A methionine set in a loop among leucine-rich helices marks the binding site on the target, a PemK/MazF family toxin from a type II toxin-antitoxin system of Alphaproteobacteria. Its partner here is a helical minibinder of 76 residues. All structures and effects on binding are computed from a predicted model of the interface, not measured.

Target sequence: MSLPSGIRPSPGQVLMCDFGPDPDNVTPPGLMVGPLAVRPEIYKERQVIVINSSNGLTTVVPLSTVAPRSPLKIHFKITAGSYDFLSHAEDSWVKADLISTVSNQRLDRPYLAGKRQTVSISKSDFREVRKTVLHALAMSQLASLLDALP

Starting binder: MSDKLENRLWSFIFTASMGVYELKKYGKSQFKPSRKSLDELKEAFIKEGYSDFVEKLFPLLEEALKEYEELKKENS

Backbone model:
């Protein structure tokens, strides 16, 4: 599944990203006890927010309806029902510590009203996502300075 | 501050931050911040009347670029 030829993801756009199959379902149970068995790894198709796209690669942060155990500055909550293309029943959490750069071949537009549509979060929400990314990249002082811009 | 200047600032911050992050995590990065782009951004801020922000902001940008450059040498 992939975006139409010649279409480039844009910052703030929400897409579906195929992170691949569940490692527990493609590996025989009980045989994988090494680093893969204990290392958290994002998998399956998930909604993502585009941070940057260039040269056939797109940097994304995932959305999850599973709230973080202790919300930190590396997390941002989008309240349920804020957008037609996100859950109306559960909050959607941006988890910037799972930032990833993926091939555009892993990306496609989400379905809305029965068809693939181009959708984006608001400018104000995207500014918060960008700050959240800086915290996850250990650049918290820069995130704070962005709040002070005139 | 104009949207154009803010976007240029964000572009540098993101590029430097991701460059450092990817070099630490993967030993390589597609994100390559440059001293030329930092210098040009600094001049643009001064020209638009934001010298006070340059004094507070650009030392942190310099630190990020220096960290990228050190990691780049270690991984070349």
């Amino acid at each position: 599944m992939s975006l139409p030829s010649g279409i480039r993801p844009s910052p703030g756009q929400v897409l579906m990203c195929d992170f691949g199959p569940d490692p527990d379902n493609v590996t025989p149970p009980g045989l994988m006890v090494g680093p893969l068995a204990v290392r958290p790894e994002i998998y399956k198709e998930r909604q993502v927010i585009v941070i940057n796209s260039s040269n056939g690669l797109t940097t994304v942060v995932p959305l999850s309806t599973v709230a973080p155990r202790s919300p930190l500055k590396i997390h941002f909550k989008i309240t349920a029902g804020s957008y037609d293309f996100l859950s109306h029943a559960e909050d959607s959490w941006v988890k910037a510590d799972l930032i990833s750069t993926v091939s555009n071949q892993r990306l496609d537009r989400p379905y809305l009203a029965g068809k693939r549509q181009t959708v984006s979060i608001s400018k104000s929400d995207f500014r918060e996502v960008r700050k959240t990314v800086l915290h996850a990249l250990a650049m918290s002082q820069l995130a704070s300075l962005l709040d002070a811009l005139p | 501050m104009s949207d154009k200047l803010e976007n240029r600032l964000w572009s540098f911050i993101f590029t430097a931050s991701m460059g450092v992050y990817e070099l630490k995590k993967y030993g390589k990065s597609q994100f390559k911040p440059s001293r030329k782009s930092l210098d040009e951004l600094k001049e643009a801020f001064i020209k638009e009347g934001y010298s006070d922000f340059v004094e507070k902001l650009f030392p942190l940008l310099e630190e990020a670029l220096k960290e990228y450059e050190e990691l780049k040498k270690e991984n070349s």

The binder meets the target mainly through helices 1 and 3. Each mutant is made from, and compared with, the best design so far, called the parent.

The first mutant, Tyr21Phe, removes the hydroxyl from a helix 1 tyrosine that rests on target Leu137. The predicted bottom line is binding essentially unaffected, and the parent stays. Phe21 still meets target Leu137, so the ring seems sufficient in this background.

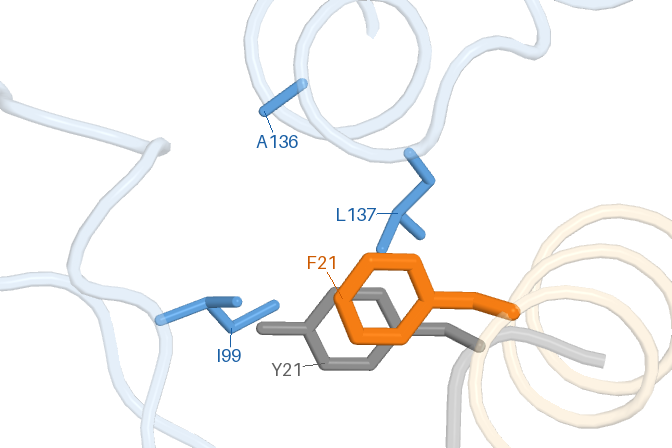
Tyr21Phe, with the old side chain gray, the new one orange, and target Ile99, Ala136 and Leu137 blue. In every panel, a dashed line is a polar contact in that particular model; the text goes by what most predictions agree on, which may be fewer bonds.

Tyr50Ile/Lys56Thr alters helix 3, where Tyr50 lies against target Pro150 and Lys56 grazes target Leu145. In the model, the pair appears to impair binding and is dropped. Thr56 grazes the same leucine, but Ile50 has no lasting contact. Lost packing on the proline is the likelier cause, although the edits are not tested separately.

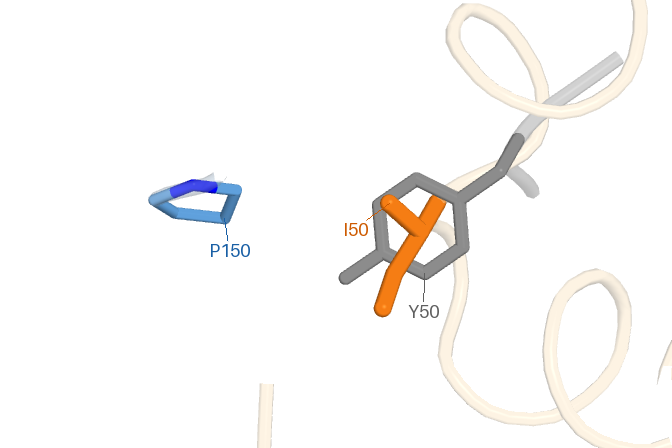
Tyr50Ile beside target Pro150.

Asp3Lys reverses the charge of a helix 1 residue that forms a salt bridge with target Lys123. The resulting complex is predicted to be tighter than the parent's, and this mutant becomes the parent. Lys3 now sits close to target Lys123, where like charges should repel, so the contacts do not explain the gain.

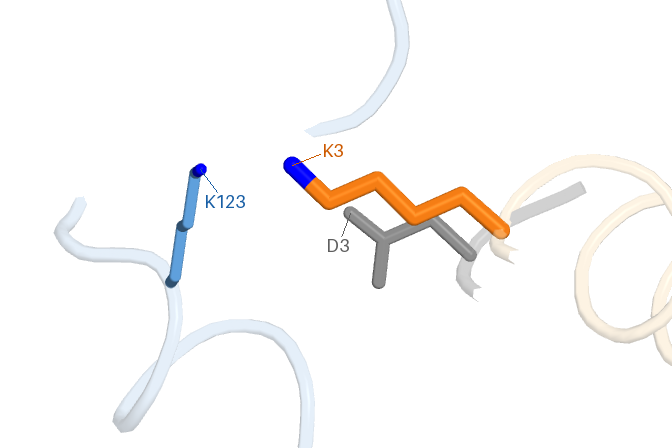
Asp3Lys beside target Lys123.

Phe14Leu replaces a helix 1 ring that covers Ile51, Asn52 and Thr59 on the target's strands. The edit greatly weakens predicted binding and is discarded. Leu14 reaches only target Ile51. Leucine is hydrophobic too, but it probably lacks the breadth to span this patch.

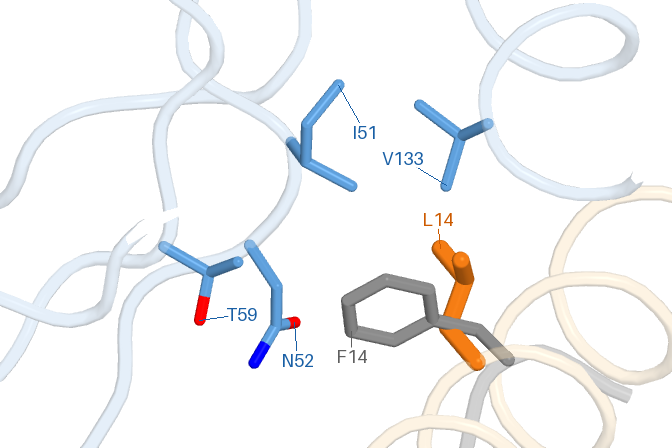
Phe14Leu with target Ile51, Asn52, Thr59 and Val133.

Glu6Gly/Leu61Lys changes helices 1 and 3. In the parent, Glu6 forms a salt bridge with target Arg127 and leans on target Leu149, while Leu61 brushes target Leu142. The mutant shows sharply reduced binding in the model and is set aside. Gly6 only skims target Leu149 and Pro150, and Lys61 finds no steady partner. Binder Trp10 gains target Ile51, but binder Met1 leaves target Pro150, and binder Met18 and Tyr21 leave target Ile99. The missing glutamate, a helix loosened by glycine, or a charge in place of leucine could each contribute.

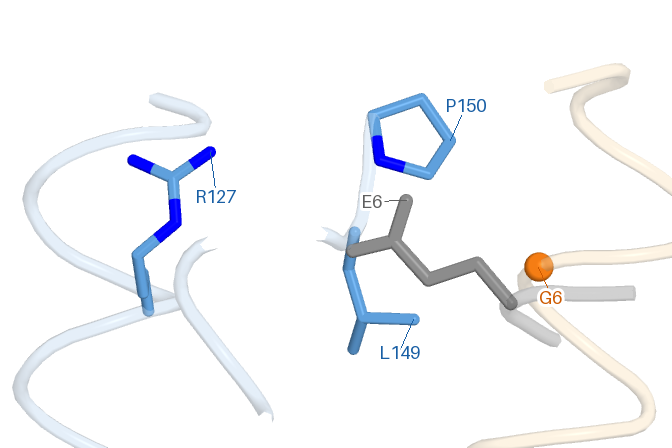
Glu6Gly with target Arg127, Leu149 and Pro150.

Phe53Tyr adds a hydroxyl to a helix 3 ring nestled against Ala148, Leu149 and Pro150 at the target's C-terminus. With this edit, the binder is expected to bind far less tightly, so the phenylalanine stays. Tyr53 retains only target Pro150. A hydroxyl is costly to bury without a hydrogen-bond partner, which may keep the ring from settling into this nonpolar site.

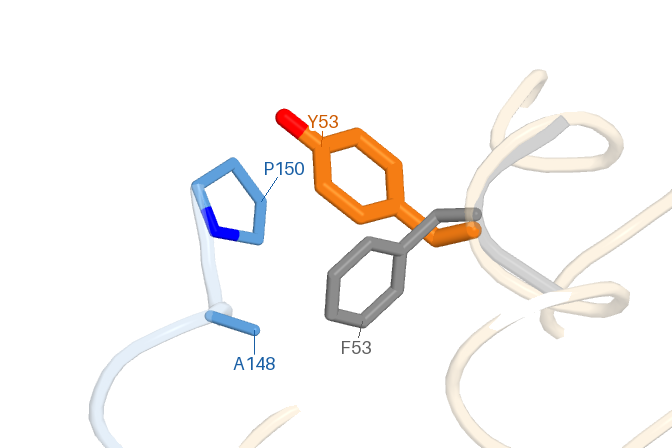
Phe53Tyr with target Ala148 and Pro150, the old binder superimposed on the new pose.

Glu6Gln/Lys25Arg makes two edits in helix 1. Glu6 engages target Arg127 and Leu149, whereas Lys25 has no regular contact. The computed verdict is much poorer binding, and neither edit is kept. Gln6 loses both partners, Arg25 just reaches target Val38, and binder Met1 picks up target Leu149. Both mutants lacking Glu6 fare badly, which suggests that its charge matters, though each carries a second edit.

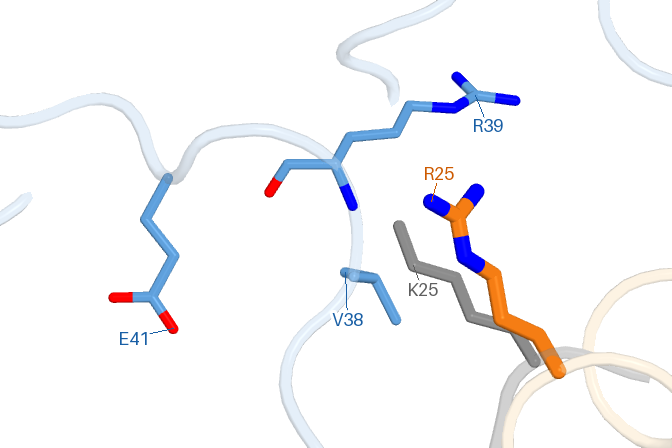
Lys25Arg with target Val38, Arg39 and Glu41.

Phe14Tyr/Phe53Val changes the ring lying on target Ile51, Asn52 and Thr59 together with the ring lying on target Ala148, Leu149 and Pro150. The pair appears to impair modelled binding severely and is rejected. The binder can no longer be placed reliably, so its new contacts are unknown. A hydroxyl at one anchor, a shorter side chain at the other, or both may be responsible.

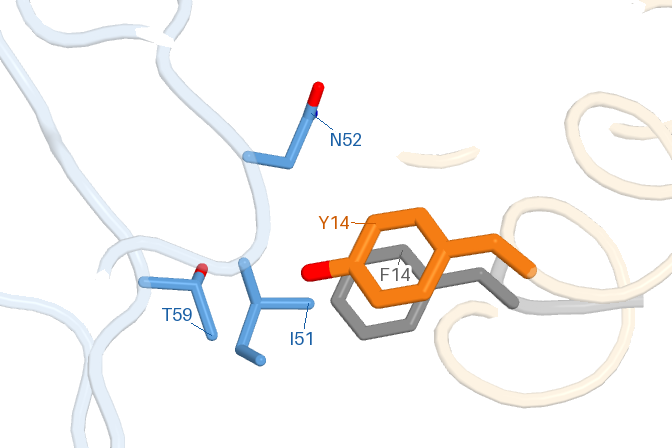
Phe14Tyr with target Ile51, Asn52 and Thr59.

Tyr21Phe is now made in the parent carrying Lys3, where Tyr21 touches target Ile99 as well as Leu137. Here it greatly weakens predicted binding, and the tyrosine is retained. Phe21 holds target Leu137 but loses Ile99. That loss may contribute, although it hardly explains so large a change. An edit that is neutral in one parent need not be neutral in another.

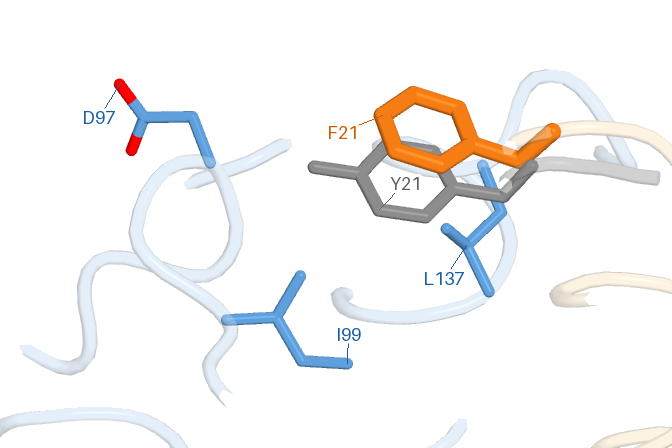
Tyr21Phe with target Asp97, Ile99 and Leu137.

Ser17Tyr/Leu60Tyr introduces two aromatic rings. Ser17 in helix 1 sits against target Leu137 and Met139, and Leu60 in helix 3 against target Gln141, Leu142 and Leu145. The complex is predicted to be far weaker than the parent's, and the edits are dropped. No dependable arrangement of the two proteins emerges. Crowding is a plausible cause, particularly where tyrosine replaces a small serine, but neither edit is isolated.

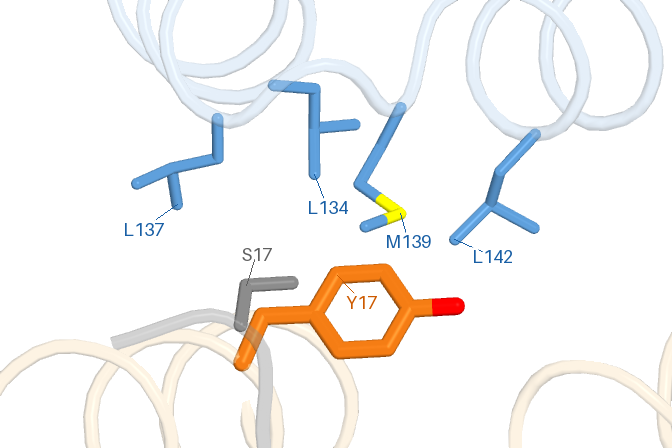
Ser17Tyr with target Leu134, Leu137, Met139 and Leu142.

Trp10Asp puts a short acid in place of the helix 1 indole that lies across target Arg130, Leu134 and Leu146. The edit drastically weakens computed binding and is not kept. The model is unsure where this mutant sits. Aspartate could in principle pair with the arginine, but it presumably cannot replace a broad nonpolar surface against the leucines.

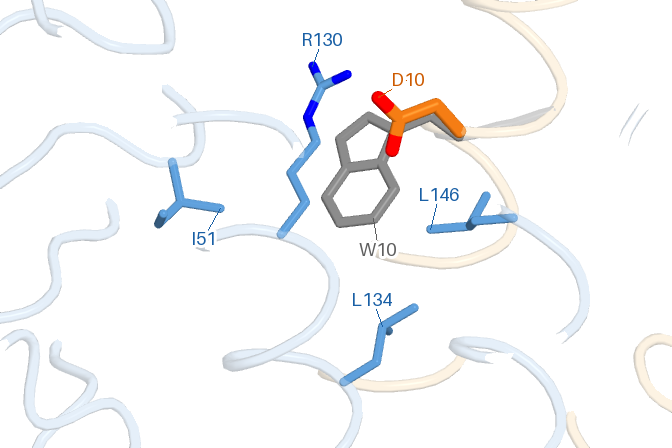
Trp10Asp with target Ile51, Arg130, Leu134 and Leu146, the mutant superimposed on the parent's pose.

Leu9Asn exchanges a helix 1 leucine touching target Leu149 for a polar residue of similar size. The mutant shows greatly reduced predicted binding, so the parent stands. Again the binding mode is uncertain. Asparagine suits both nonpolar packing and helices less well than leucine, so the damage may lie in the interface or in the binder's own fold.

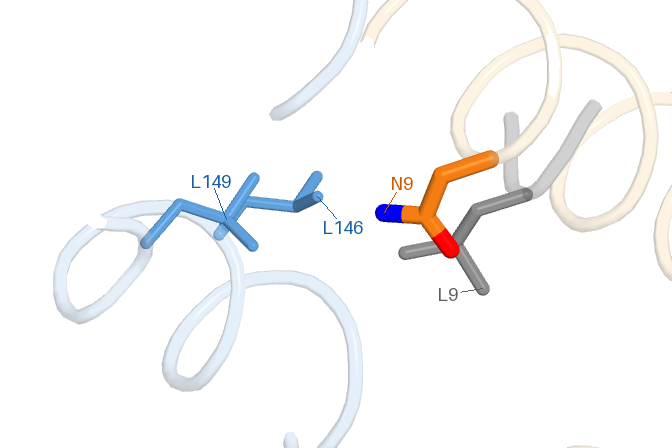
Leu9Asn with target Leu146 and Leu149.

Gln30Ile/Leu57Tyr pairs a loop edit with one in helix 3. Binder Gln30 lightly touches target Leu57 and Thr101, while the binder's own Leu57 rests on target Leu145. With these edits, the binder is expected to bind more tightly, and it becomes the parent. Ile30 remains at the margin, whereas Tyr57 spans target Leu145 and Ala148.

Elsewhere, binder Glu6 forms a salt bridge with target Arg130, and binder Trp10 both packs against target Ile51 and hydrogen-bonds to its backbone. Binder Met18 and Tyr21 release target Ile99, and binder Leu60 releases target Gln141. The gain may reflect longer reach at position 57 or this wider resettling, and neither edit can claim it alone.

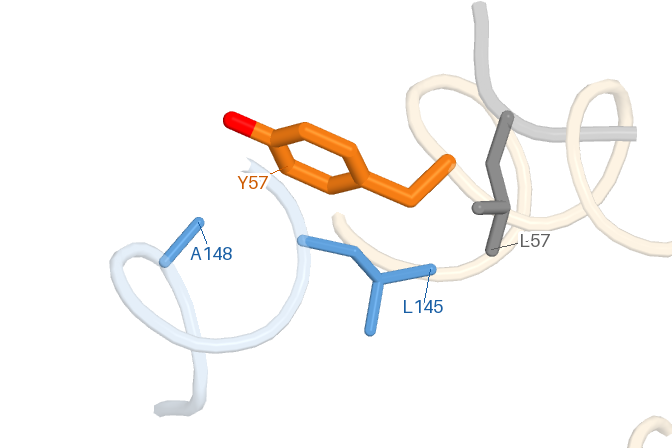
Binder Leu57Tyr with target Leu145 and Ala148.

Tyr57Glu replaces the newly installed ring on target Leu145 and Ala148 with an acid. The net prediction is binding about the same, and Tyr57 stays. Glu57 touches both target residues, probably through its methylene groups, so an aromatic ring seems unnecessary here.

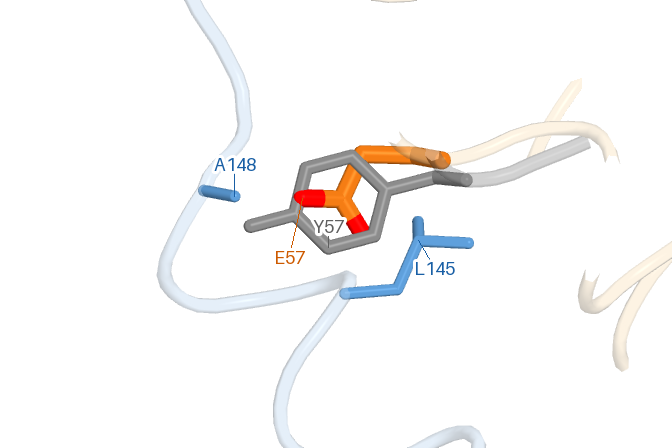
Tyr57Glu with target Leu145 and Ala148.

Ser17Ala/Tyr50Met alters the serine that now contacts target Met139 and the tyrosine on target Pro150. The pair appears to have no real effect on modelled binding and is not carried forward. Ala17 meets target Leu137 and Met139, and Met50 keeps the proline contact. Binder Leu9 regains target Leu149, while binder Phe53 loses target Pro150. Alanine is probably small enough to fit, and methionine may supply the reach that isoleucine lacks at position 50.

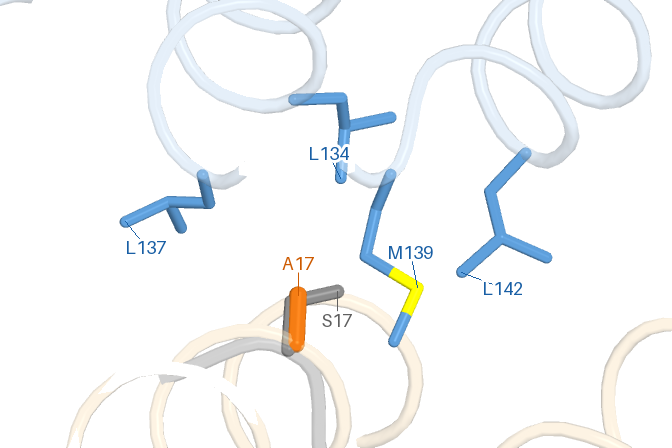
Ser17Ala with target Leu134, Leu137, Met139 and Leu142.

Ser11His/Ser17Gly changes two helix 1 serines, the first grazing target Asn52 and the second resting on target Met139. The mutant shows reduced binding in the model and is discarded. His11 stays peripheral, and Gly17 scarcely reaches target Leu137 and Met139. The binder recovers its contacts with target Ile99 and Gln141, but its Glu6 loses target Arg130 and its Trp10 loses both links to target Ile51. Glycine may leave a gap or loosen the helix, although histidine could share the blame.

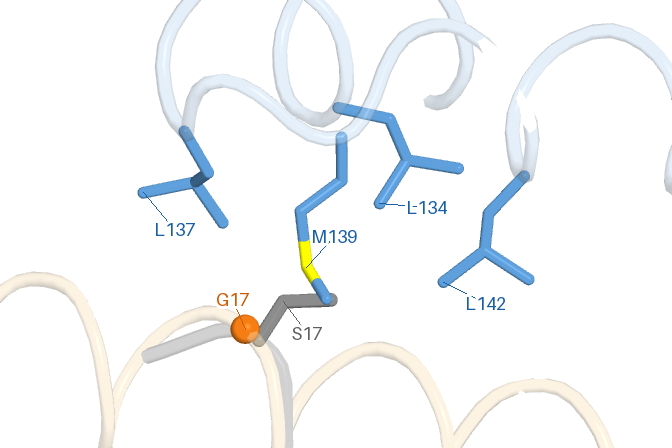
Ser17Gly with target Leu134, Leu137, Met139 and Leu142.

Ser11Gln lengthens the side chain at the edge of target Asn52. The complex is predicted to be about as tight as the parent's, so the serine remains. Gln11 makes the same glancing contact, suggesting that the extra length finds nothing useful to hold.

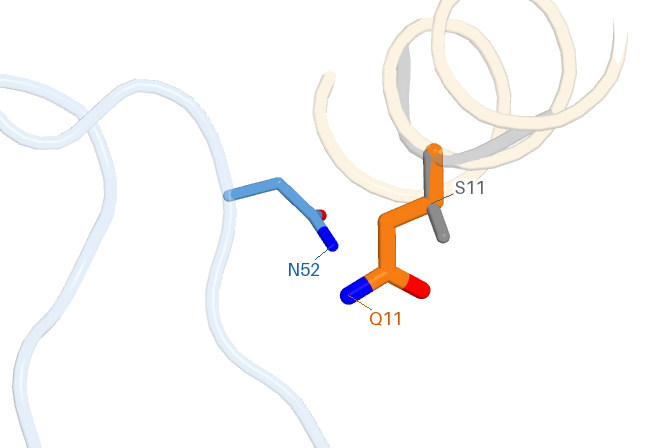
Ser11Gln beside target Asn52.

Ile30Arg/Leu61Val changes the loop residue that skims target Leu57 and Thr101, along with a helix 3 leucine now resting on target Leu145. With these edits, the binder is expected to bind about as tightly, and the parent is unchanged. Arg30 settles on target Thr101, while Val61 only brushes target Leu142 and Leu145. Binder Phe14 gains target Val133, and binder Ile13 loses target Leu134. Both edits may be tolerated, or their effects may cancel.

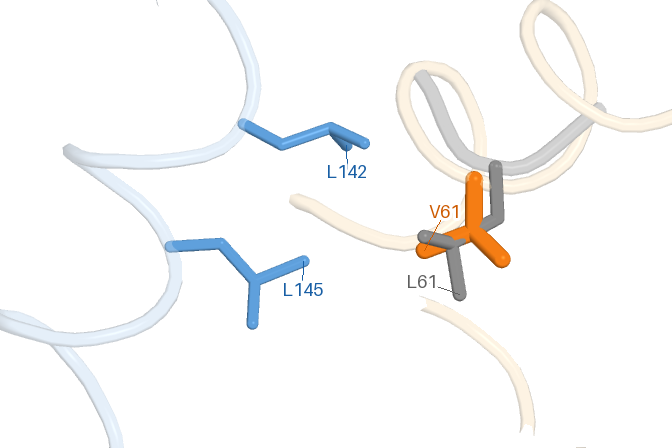
Leu61Val with target Leu142 and Leu145.

The best design overall is Asp3Lys/Gln30Ile/Leu57Tyr. It is predicted to bind far better than the starting binder, and its interface is modelled with confidence.

Final binder: MSKKLENRLWSFIFTASMGVYELKKYGKSIFKPSRKSLDELKEAFIKEGYSDFVEKYFPLLEEALKEYEELKKENS

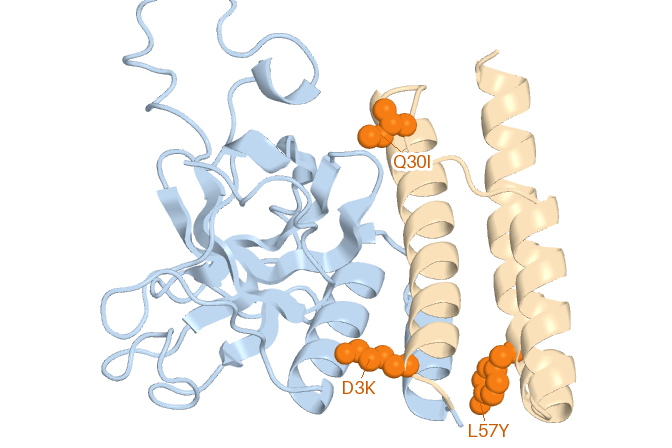
The final complex, with the target pale blue, the binder pale orange, and side chains that differ from the start as orange spheres.

Against this target, the predictions favor a largely nonpolar face built around three binder rings. Trp10 lies on target Ile51, Arg130, Leu134 and Leu146, Phe14 covers target Ile51, Asn52 and Thr59, and Phe53 holds the target's C-terminal residues. In support, they favor binder Leu9 and Tyr21, probably Glu6 near a target arginine, and a small serine or alanine at position 17 facing target Met139. Side chains with reach seem to suit binder positions 50 and 57: tyrosine or methionine against target Pro150, and tyrosine or glutamate across target Leu145 and Ala148. Lysine is preferred to aspartate at binder position 3 for no evident structural reason, while positions 11 and 30 allow some variety.

The predictions disfavor shrinking the three rings, adding a hydroxyl to binder Phe53, and placing short polar side chains at binder positions 9 and 10. On the weaker evidence of paired edits, they also argue against glycine at binder position 6 or 17, tyrosine at 17 or 60, isoleucine at 50 and lysine at 61.